# Fitting a minibinder to a PadR-family domain

How do you cover a patch of valine, isoleucine and tyrosine when lysines and arginines sit right beside it? Greasy side chains favor burial, while charged ones need water or a partner. That is the problem posed by this largely helical site on a PadR N-terminal domain-containing transcription regulator from Eubacteriales.

Target: MKNMASLEETIKENFRYGITDMLILKLLTEEDKYVYQITRDLEEKSNGVFKVSKVSLYIPLNRMAQRHFVEEYKMPIKGGRYRKYYRITETGRNYLNFMEKEYRALHKSTLQIMRGGTETPPRGKAN

Starting 80-residue minibinder: QKKKKNDDDEDQADEDVRELRKMLRILARMLKKAAKDGSPEVIREIAYYLKVLLQMVRDEGSPAYKDVEDEIRRMLRELQ

Modelled complex:
């Protein structure tokens, strides 16, 4: 049987859906990053709201690379090994700008409805 | 208080394996339904996810992923 904790998790997932890609691209505007760094930044900068696994990020990152929103490159590290970094492209920056504008419009409209369009009469017939 | 571990690779591997198993269970269920429905585009999408996950596991190179890697390869062979 599902319980209230399962419903709460479902609601949280629904609200986060579609936002994670925007946040990944935003983080990449600060500097090029590897996947583990992205997971840490998401969790820390959101105070735990966006806690995602490295595994879950490979799918969106691969999709964004196929769409040319990000590029991959390898960086040498100690011991002759390499680390895969992601860099946002100019196309990715344009997409990020669009996503941010759409999110802001959605957020503003949502708050307006939730507040019931609070009246603010500057000179109405209030008394 | 929240404390961060600095032992990135081993703690991350355990978490990754748990998430990979969860994703593989979902993909296996979807594959069974897609095969029954005859949905080649859905099957192709599942194969794409499996290939991405296989590459991730190969890039990690840790023996902690060995069982999951074998399962991914088995699922891909079933799609041929």
């Amino acid at each position: 049987m599902k319980n209230m904790a399962s419903l709460e998790e479902t609601i949280k997932e629904n609200f986060r859906y579609g936002i994670t890609d925007m946040l990944i691209l935003k983080l990449l505007t600060e500097e090029d990053k590897y996947v583990y760094q992205i997971t840490r930044d998401l969790e820390e900068k959101s105070n735990g709201v966006f806690k995602v696994s490295k595994v879950s990020l490979y799918i969106p990152l691969n999709r964004m690379a196929q769409r040319h929103f990000v590029e991959e490159y390898k960086m040498p590290i100690k011991g002759g090994r390499y680390r895969k970094y992601y860099r946002i492209t100019e196309t990715g920056r344009n997409y990020l700008n669009f996503m941010e504008k759409e999110y802001r419009a959605l957020h503003k409209s949502t708050l307006q409805i939730m507040r019931g369009g609070t009246e603010t009469p500057p000179r109405g017939k209030a008394n | 208080q929240k404390k961060k571990k600095n032992d990135d690779d081993e703690d991350q591997a355990d978490e990754d394996v748990r998430e990979l198993r969860k994703m593989l269970r979902i993909l296996a269920r979807m594959l069974k339904k897609a095969a029954k429905d005859g949905s080649p585009e859905v099957i192709r999408e599942i194969a794409y996810y499996l290939k991405v996950l296989l590459q991730m596991v190969r890039d990690e190179g840790s023996p902690a992923y060995k069982d999951v890697e074998d399962e991914i390869r088995r699922m891909l062979r079933e799609l041929q």

All structures and binding outcomes here are computational estimates, and none has been measured. Each mutant alters the binder and is compared with the baseline, the best design so far.

## The helical face and its surroundings

Problem: The Asp16Ala/Val52His mutant is predicted to bind better than the starting baseline. Agree or disagree?

Solution: Disagree; it is predicted to bind far worse, with no reliable pose. On the first helix, binder Asp16 pairs with target Lys54; on the second, Val52 nestles against target Tyr58, Ile59 and Asn62. Losing the charge or adding a bulky polar ring could each be responsible.

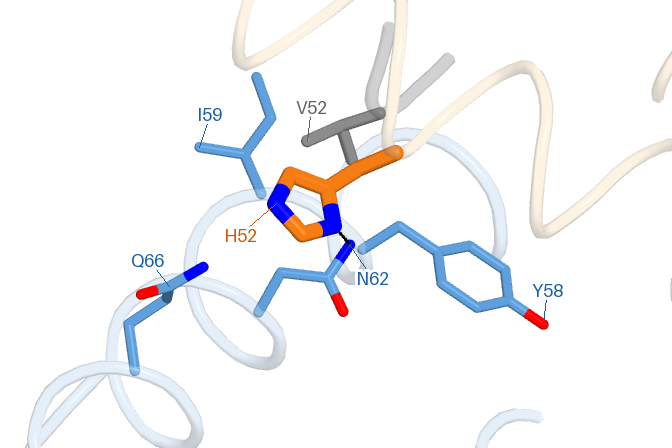
Val52His (old side chain gray, new orange) beside target Tyr58, Ile59, Asn62 and Gln66 (blue). Here and below, any dashes link polar atoms that lie close in one sampled model; the text counts only contacts that most of the models share.

Problem: What do Leu20Ile and Glu60Pro do to predicted binding?

Solution: They leave it about level. Binder Ile20 only grazes target Val55, where leucine packed. Pro60 surrenders the salt bridge to target Lys54, but the pose shifts and its backbone hydrogen-bonds to target Tyr82. Binder Asp59 also pairs with target Lys74, so gains may offset losses. The baseline stays.

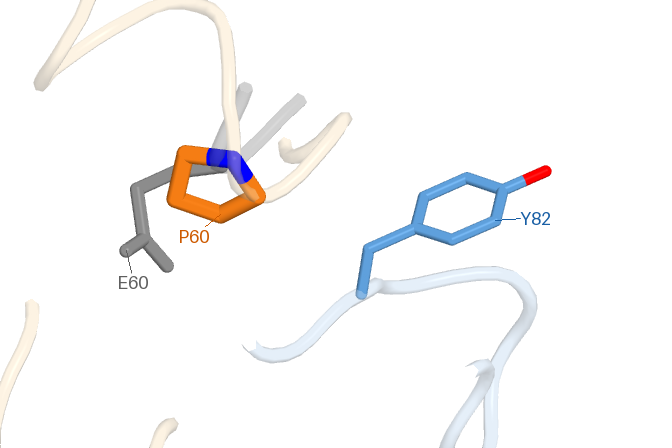
Glu60Pro near target Tyr82, with the old binder overlaid on the new pose.

Problem: Would Asn6Gly with Met56Phe count as affinity maturation?

Solution: Yes, predicted affinity rises, and both carry forward. Binder Phe56 keeps methionine's contacts with target Val55 and Tyr58 and adds Lys54, plausibly because a flat ring covers more surface. Gly6, in a loop, gains a backbone hydrogen bond to target Tyr36, so the credit cannot be divided.

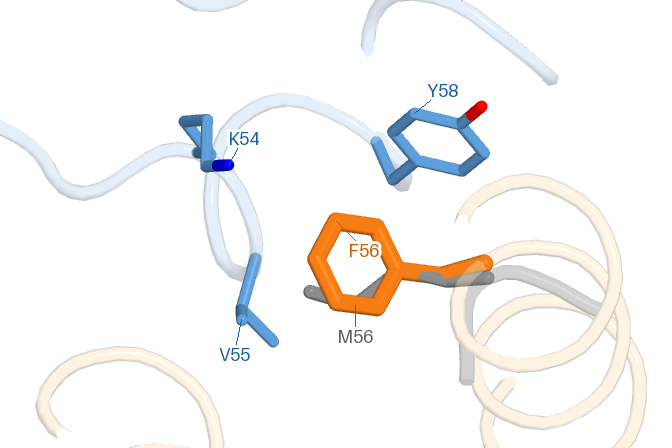
Met56Phe against target Lys54, Val55 and Tyr58.

Problem: Does Gln12Glu with Glu60Asp improve binding?

Solution: No, the prediction is a regression. Binder Gln12 packs against target Tyr36 and Lys54, hydrogen-bonding to the latter; glutamate hardly reaches either. The shorter Asp60 loses the Lys54 salt bridge. Negative charge alone seems insufficient without the right geometry.

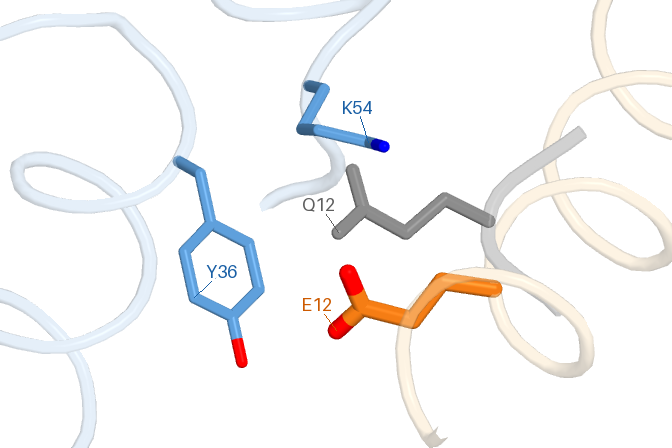
Gln12Glu beside target Tyr36 and Lys54.

## The acidic positions and their neighbors

Problem: How does Asp59Ile/Glu60Val compare with the baseline?

Solution: Its predicted affinity falls far short, and no convincing pose emerges. Binder Asp59 hydrogen-bonds to target Tyr58 and pairs with Lys84, while Glu60 pairs with target Lys54. Hydrocarbon side chains can do neither job, probably leaving those lysines unpartnered.

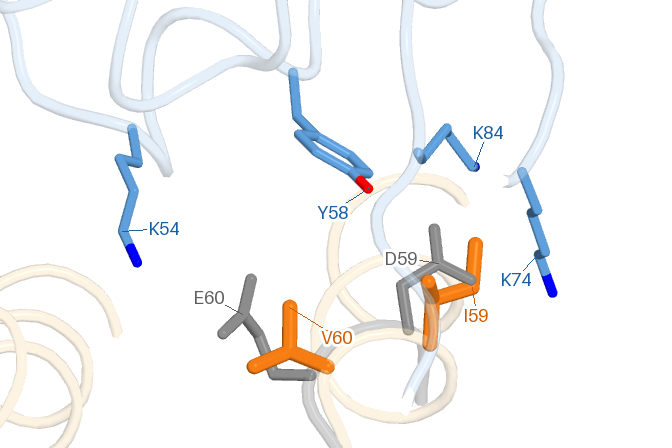
Asp59Ile and Glu60Val overlaid on the earlier pose, near target Lys54, Tyr58, Lys74 and Lys84.

Problem: In the model, do Glu19Asp and Leu20Lys tighten or loosen the complex?

Solution: They loosen it greatly, leaving the pose uncertain. Binder Glu19 and Leu20 both rest on target Val55, with Glu19 also touching Ser53. Lysine would bring a charge to that greasy contact, a likely cost.

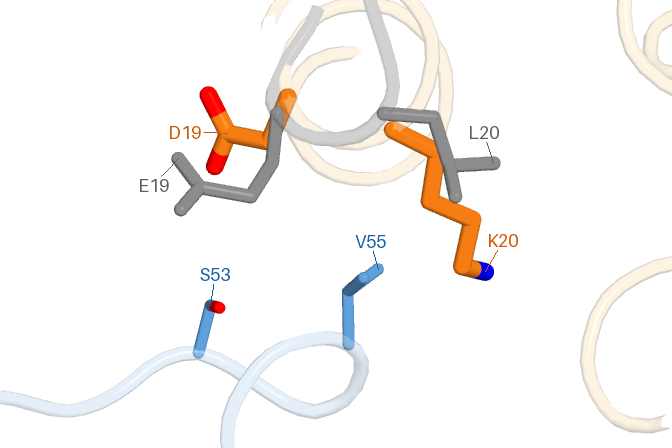
Glu19Asp and Leu20Lys overlaid on the earlier pose, near target Ser53 and Val55.

Problem: Glu19Arg with Asp59Thr is predicted to beat the baseline. Agree or disagree?

Solution: Disagree; modelled binding is far worse, without a dependable pose. Arginine reverses the binder's charge beside target Ser53 and Val55, and threonine cannot form a salt bridge with target Lys84. Both may be unwelcome on this lysine-rich surface.

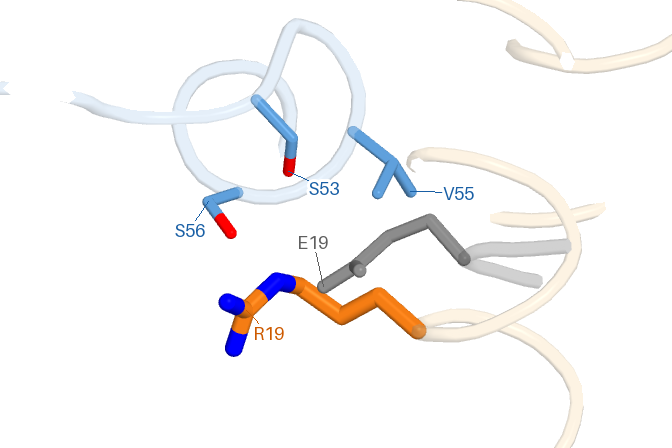
Glu19Arg near target Ser53, Val55 and Ser56.

Problem: What is the binding consequence of Asp9Ser with Glu19Asp?

Solution: Predicted binding barely moves, and neither is kept. Binder Ser9 drops a salt bridge to target Arg81, while Asp19 still touches target Val55 and now hydrogen-bonds to Ser53. Since aspartate is tolerated here, Leu20Lys looks the likelier cause of the earlier loss.

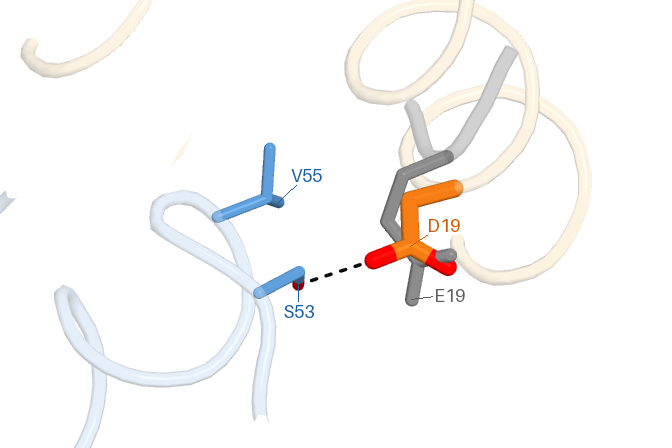
Glu19Asp beside target Ser53 and Val55.

Problem: Would Glu45Lys with Phe56Tyr mature affinity?

Solution: No, predicted affinity erodes sharply. Binder Tyr56 retains target Val55 and Tyr58 but loses Lys54, perhaps because its hydroxyl fits poorly. Position 45 makes no lasting contact before or after, though its charge reversal could act at a distance.

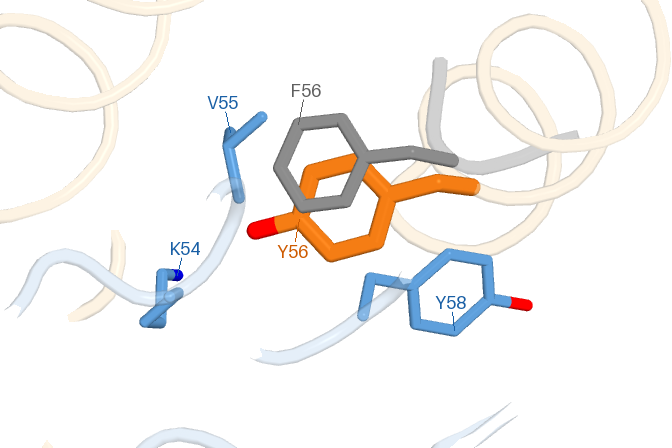
Phe56Tyr against target Lys54, Val55 and Tyr58.

Problem: Is Asp16Ser with Asp59Glu an improvement?

Solution: No, it is predicted to bind worse. Binder Glu59 preserves aspartate's bonds to target Tyr58 and Lys84. Ser16, however, loses the salt bridge to target Lys54 and scarcely touches Val55, making it the more plausible cause.

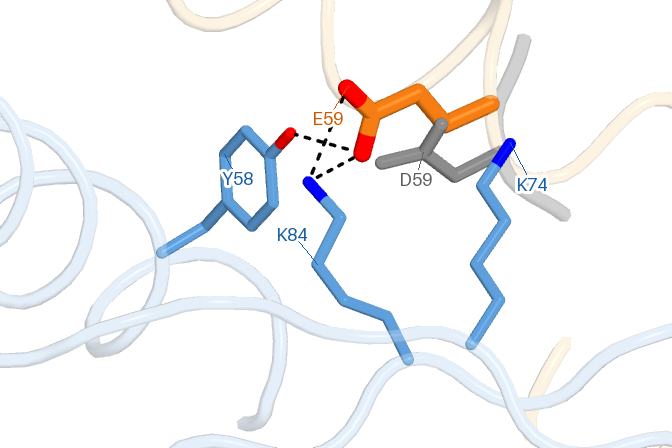
Asp59Glu near target Tyr58, Lys74 and Lys84.

## Along the binder's second helix

Problem: How does Val52Ala/Leu53His measure up to the baseline?

Solution: It falls far behind in predicted affinity. Binder Ala52 only skims target Tyr58 and Ile59, where valine packed. Leu53 merely brushed target Val55, whereas histidine presses on Ile59. Lost packing or a polar ring on a greasy surface could explain the drop.

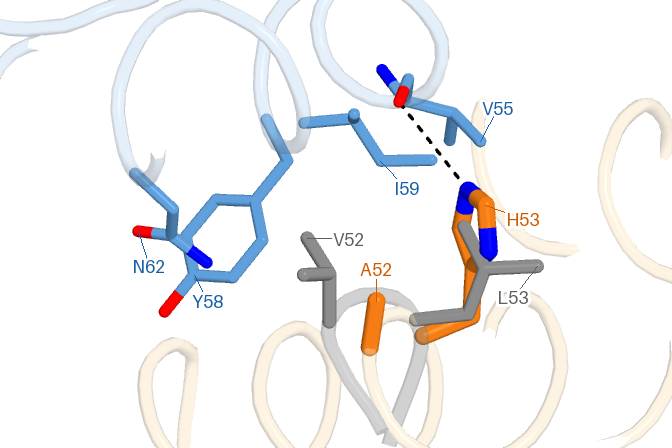
Val52Ala and Leu53His facing target Val55, Tyr58, Ile59 and Asn62.

Problem: Do Gln55Val and Phe56Trp tighten or loosen the modelled complex?

Solution: They loosen it substantially. Binder Val55 loses glutamine's faint contacts. Trp56 hydrogen-bonds to target Tyr58 but leaves Lys54, while binder Val52 and Asp59 lose interactions with that same tyrosine. The larger ring may be crowding out its neighbors.

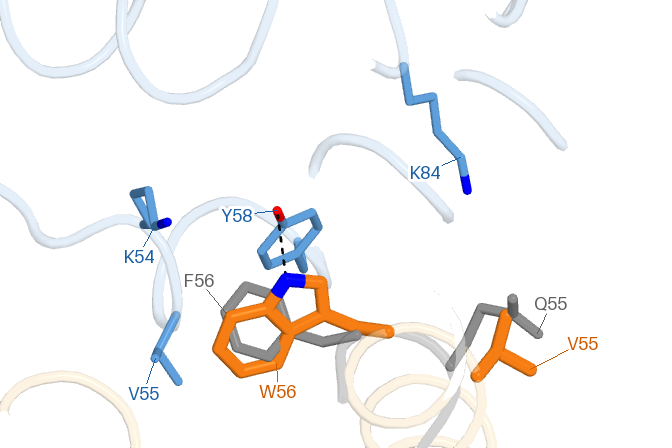
Phe56Trp and Gln55Val near target Lys54, Val55, Tyr58 and Lys84.

Problem: Arg44Ala with Tyr49Lys is predicted to bind better than the baseline. Agree or disagree?

Solution: Agree, and this mutant becomes the baseline. Binder Lys49 packs on target Ile59 as tyrosine did, presumably through its hydrocarbon stem, and position 44 has no stable contact either way. Binder Tyr48 gains hydrogen bonds to the backbone of target Ile59 and Arg63, suggesting an indirect benefit.

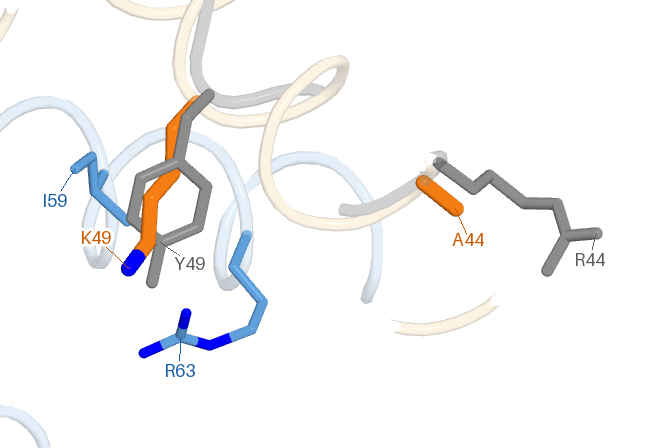
Tyr49Lys and Arg44Ala near target Ile59 and Arg63.

Problem: How do Glu10Asn and Leu53Asp affect binding?

Solution: Predicted binding is much reduced. Binder position 10 stays clear of the target, and Asp53 grazes target Val55 much as leucine did. Binder Tyr48 loses its new hydrogen bonds, but the contacts explain little else. Partly burying a carboxylate may be the real cost.

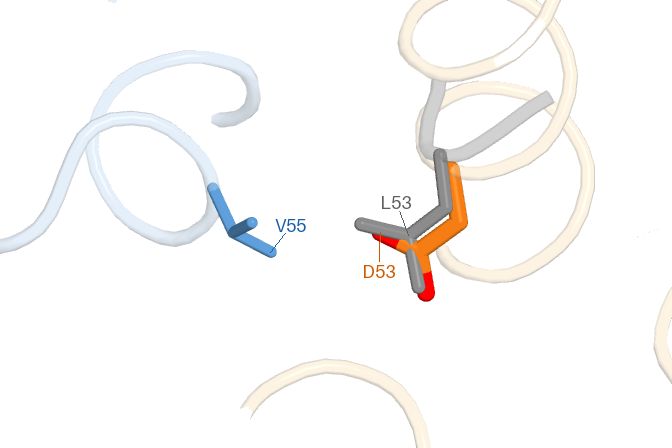
Leu53Asp beside target Val55.

Problem: Is Lys49Thr with Leu53Phe an affinity-maturing change?

Solution: No, predicted affinity stays flat, and the baseline stands. Binder Phe53 packs on target Val55 and Ile59, but the short Thr49 nearly loses Ile59, and binder Tyr48 loses its bonds to the target backbone. These effects may cancel.

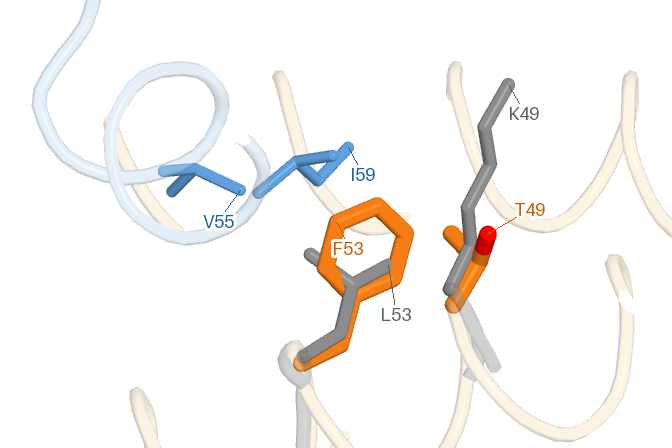
Leu53Phe and Lys49Thr against target Val55 and Ile59.

Problem: Does Tyr48Phe with Val52Ala improve on the baseline?

Solution: Yes, predicted binding improves, and both are kept. Binder Phe48 gives up tyrosine's hydrogen bonds and packs on target Asn62 and Arg63. Ala52 now keeps valine's contacts with target Tyr58, Ile59 and Asn62, so the two changes may let the helix settle closer. Alanine evidently can fit, which casts suspicion on Leu53His in the earlier pairing.

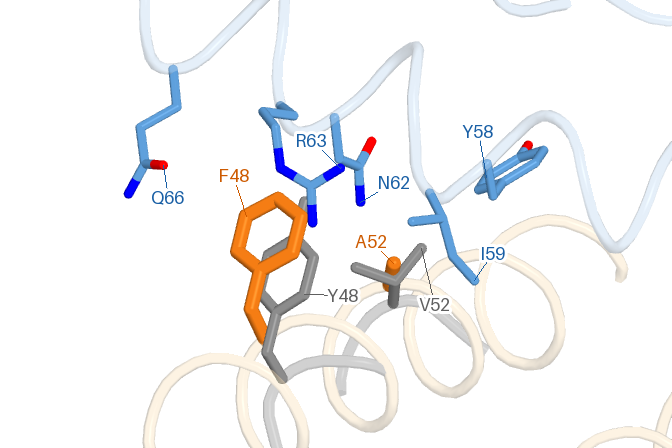
Tyr48Phe and Val52Ala facing target Tyr58, Ile59, Asn62, Arg63 and Gln66.

Problem: Where does Glu19Asp/Gln55Ser stand relative to the baseline?

Solution: It closely matches it in predicted affinity and is not adopted. Binder Asp19 keeps target Val55 but loses Ser53. Ser55 touches target Tyr58 as glutamine did and adds a hydrogen bond to Asn62, with no evident net gain.

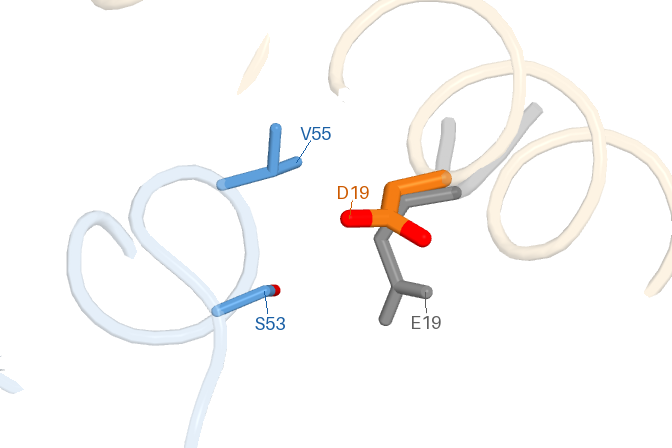
Glu19Asp near target Ser53 and Val55.

## What this target wants

The best design carries Asn6Gly, Arg44Ala, Tyr48Phe, Tyr49Lys, Val52Ala and Met56Phe. It is predicted to bind far better than the start, with a confidently modelled interface.

Final sequence: QKKKKGDDDEDQADEDVRELRKMLRILARMLKKAAKDGSPEVIAEIAFKLKALLQFVRDEGSPAYKDVEDEIRRMLRELQ

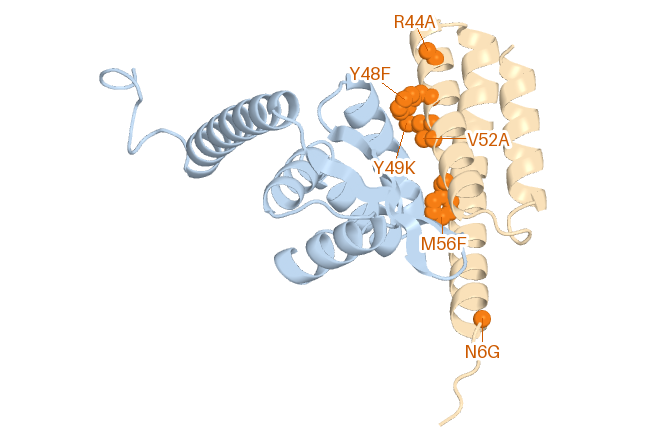
The final complex, with the target pale blue, the binder pale orange and side chains changed from the start as orange spheres.

The predictions favor a nonpolar center over target Val55, Tyr58 and Ile59. On the binder, that means phenylalanine at 56, a small side chain at 52 paired with phenylalanine at 48, and hydrophobic residues at 20, 23 and 53. Position 49 seems to need enough length to reach target Ile59.

Around that center, they favor acids facing the target's positive charges: binder Asp16 with target Lys54, Asp59 with target Lys84 and, in the final model, Glu45 with target Arg63. Binder position 19 accepts either acid, and Gln12 is worth keeping beside target Lys54. The salt bridge from binder Glu60 appears more negotiable.

The models argue against charge at binder position 20, histidine at 52, histidine or aspartate at 53, tyrosine or tryptophan at 56, and removing or reversing the charges at 16, 19, 45 and 59. Because every mutation was tried alongside another, these preferences remain inferences.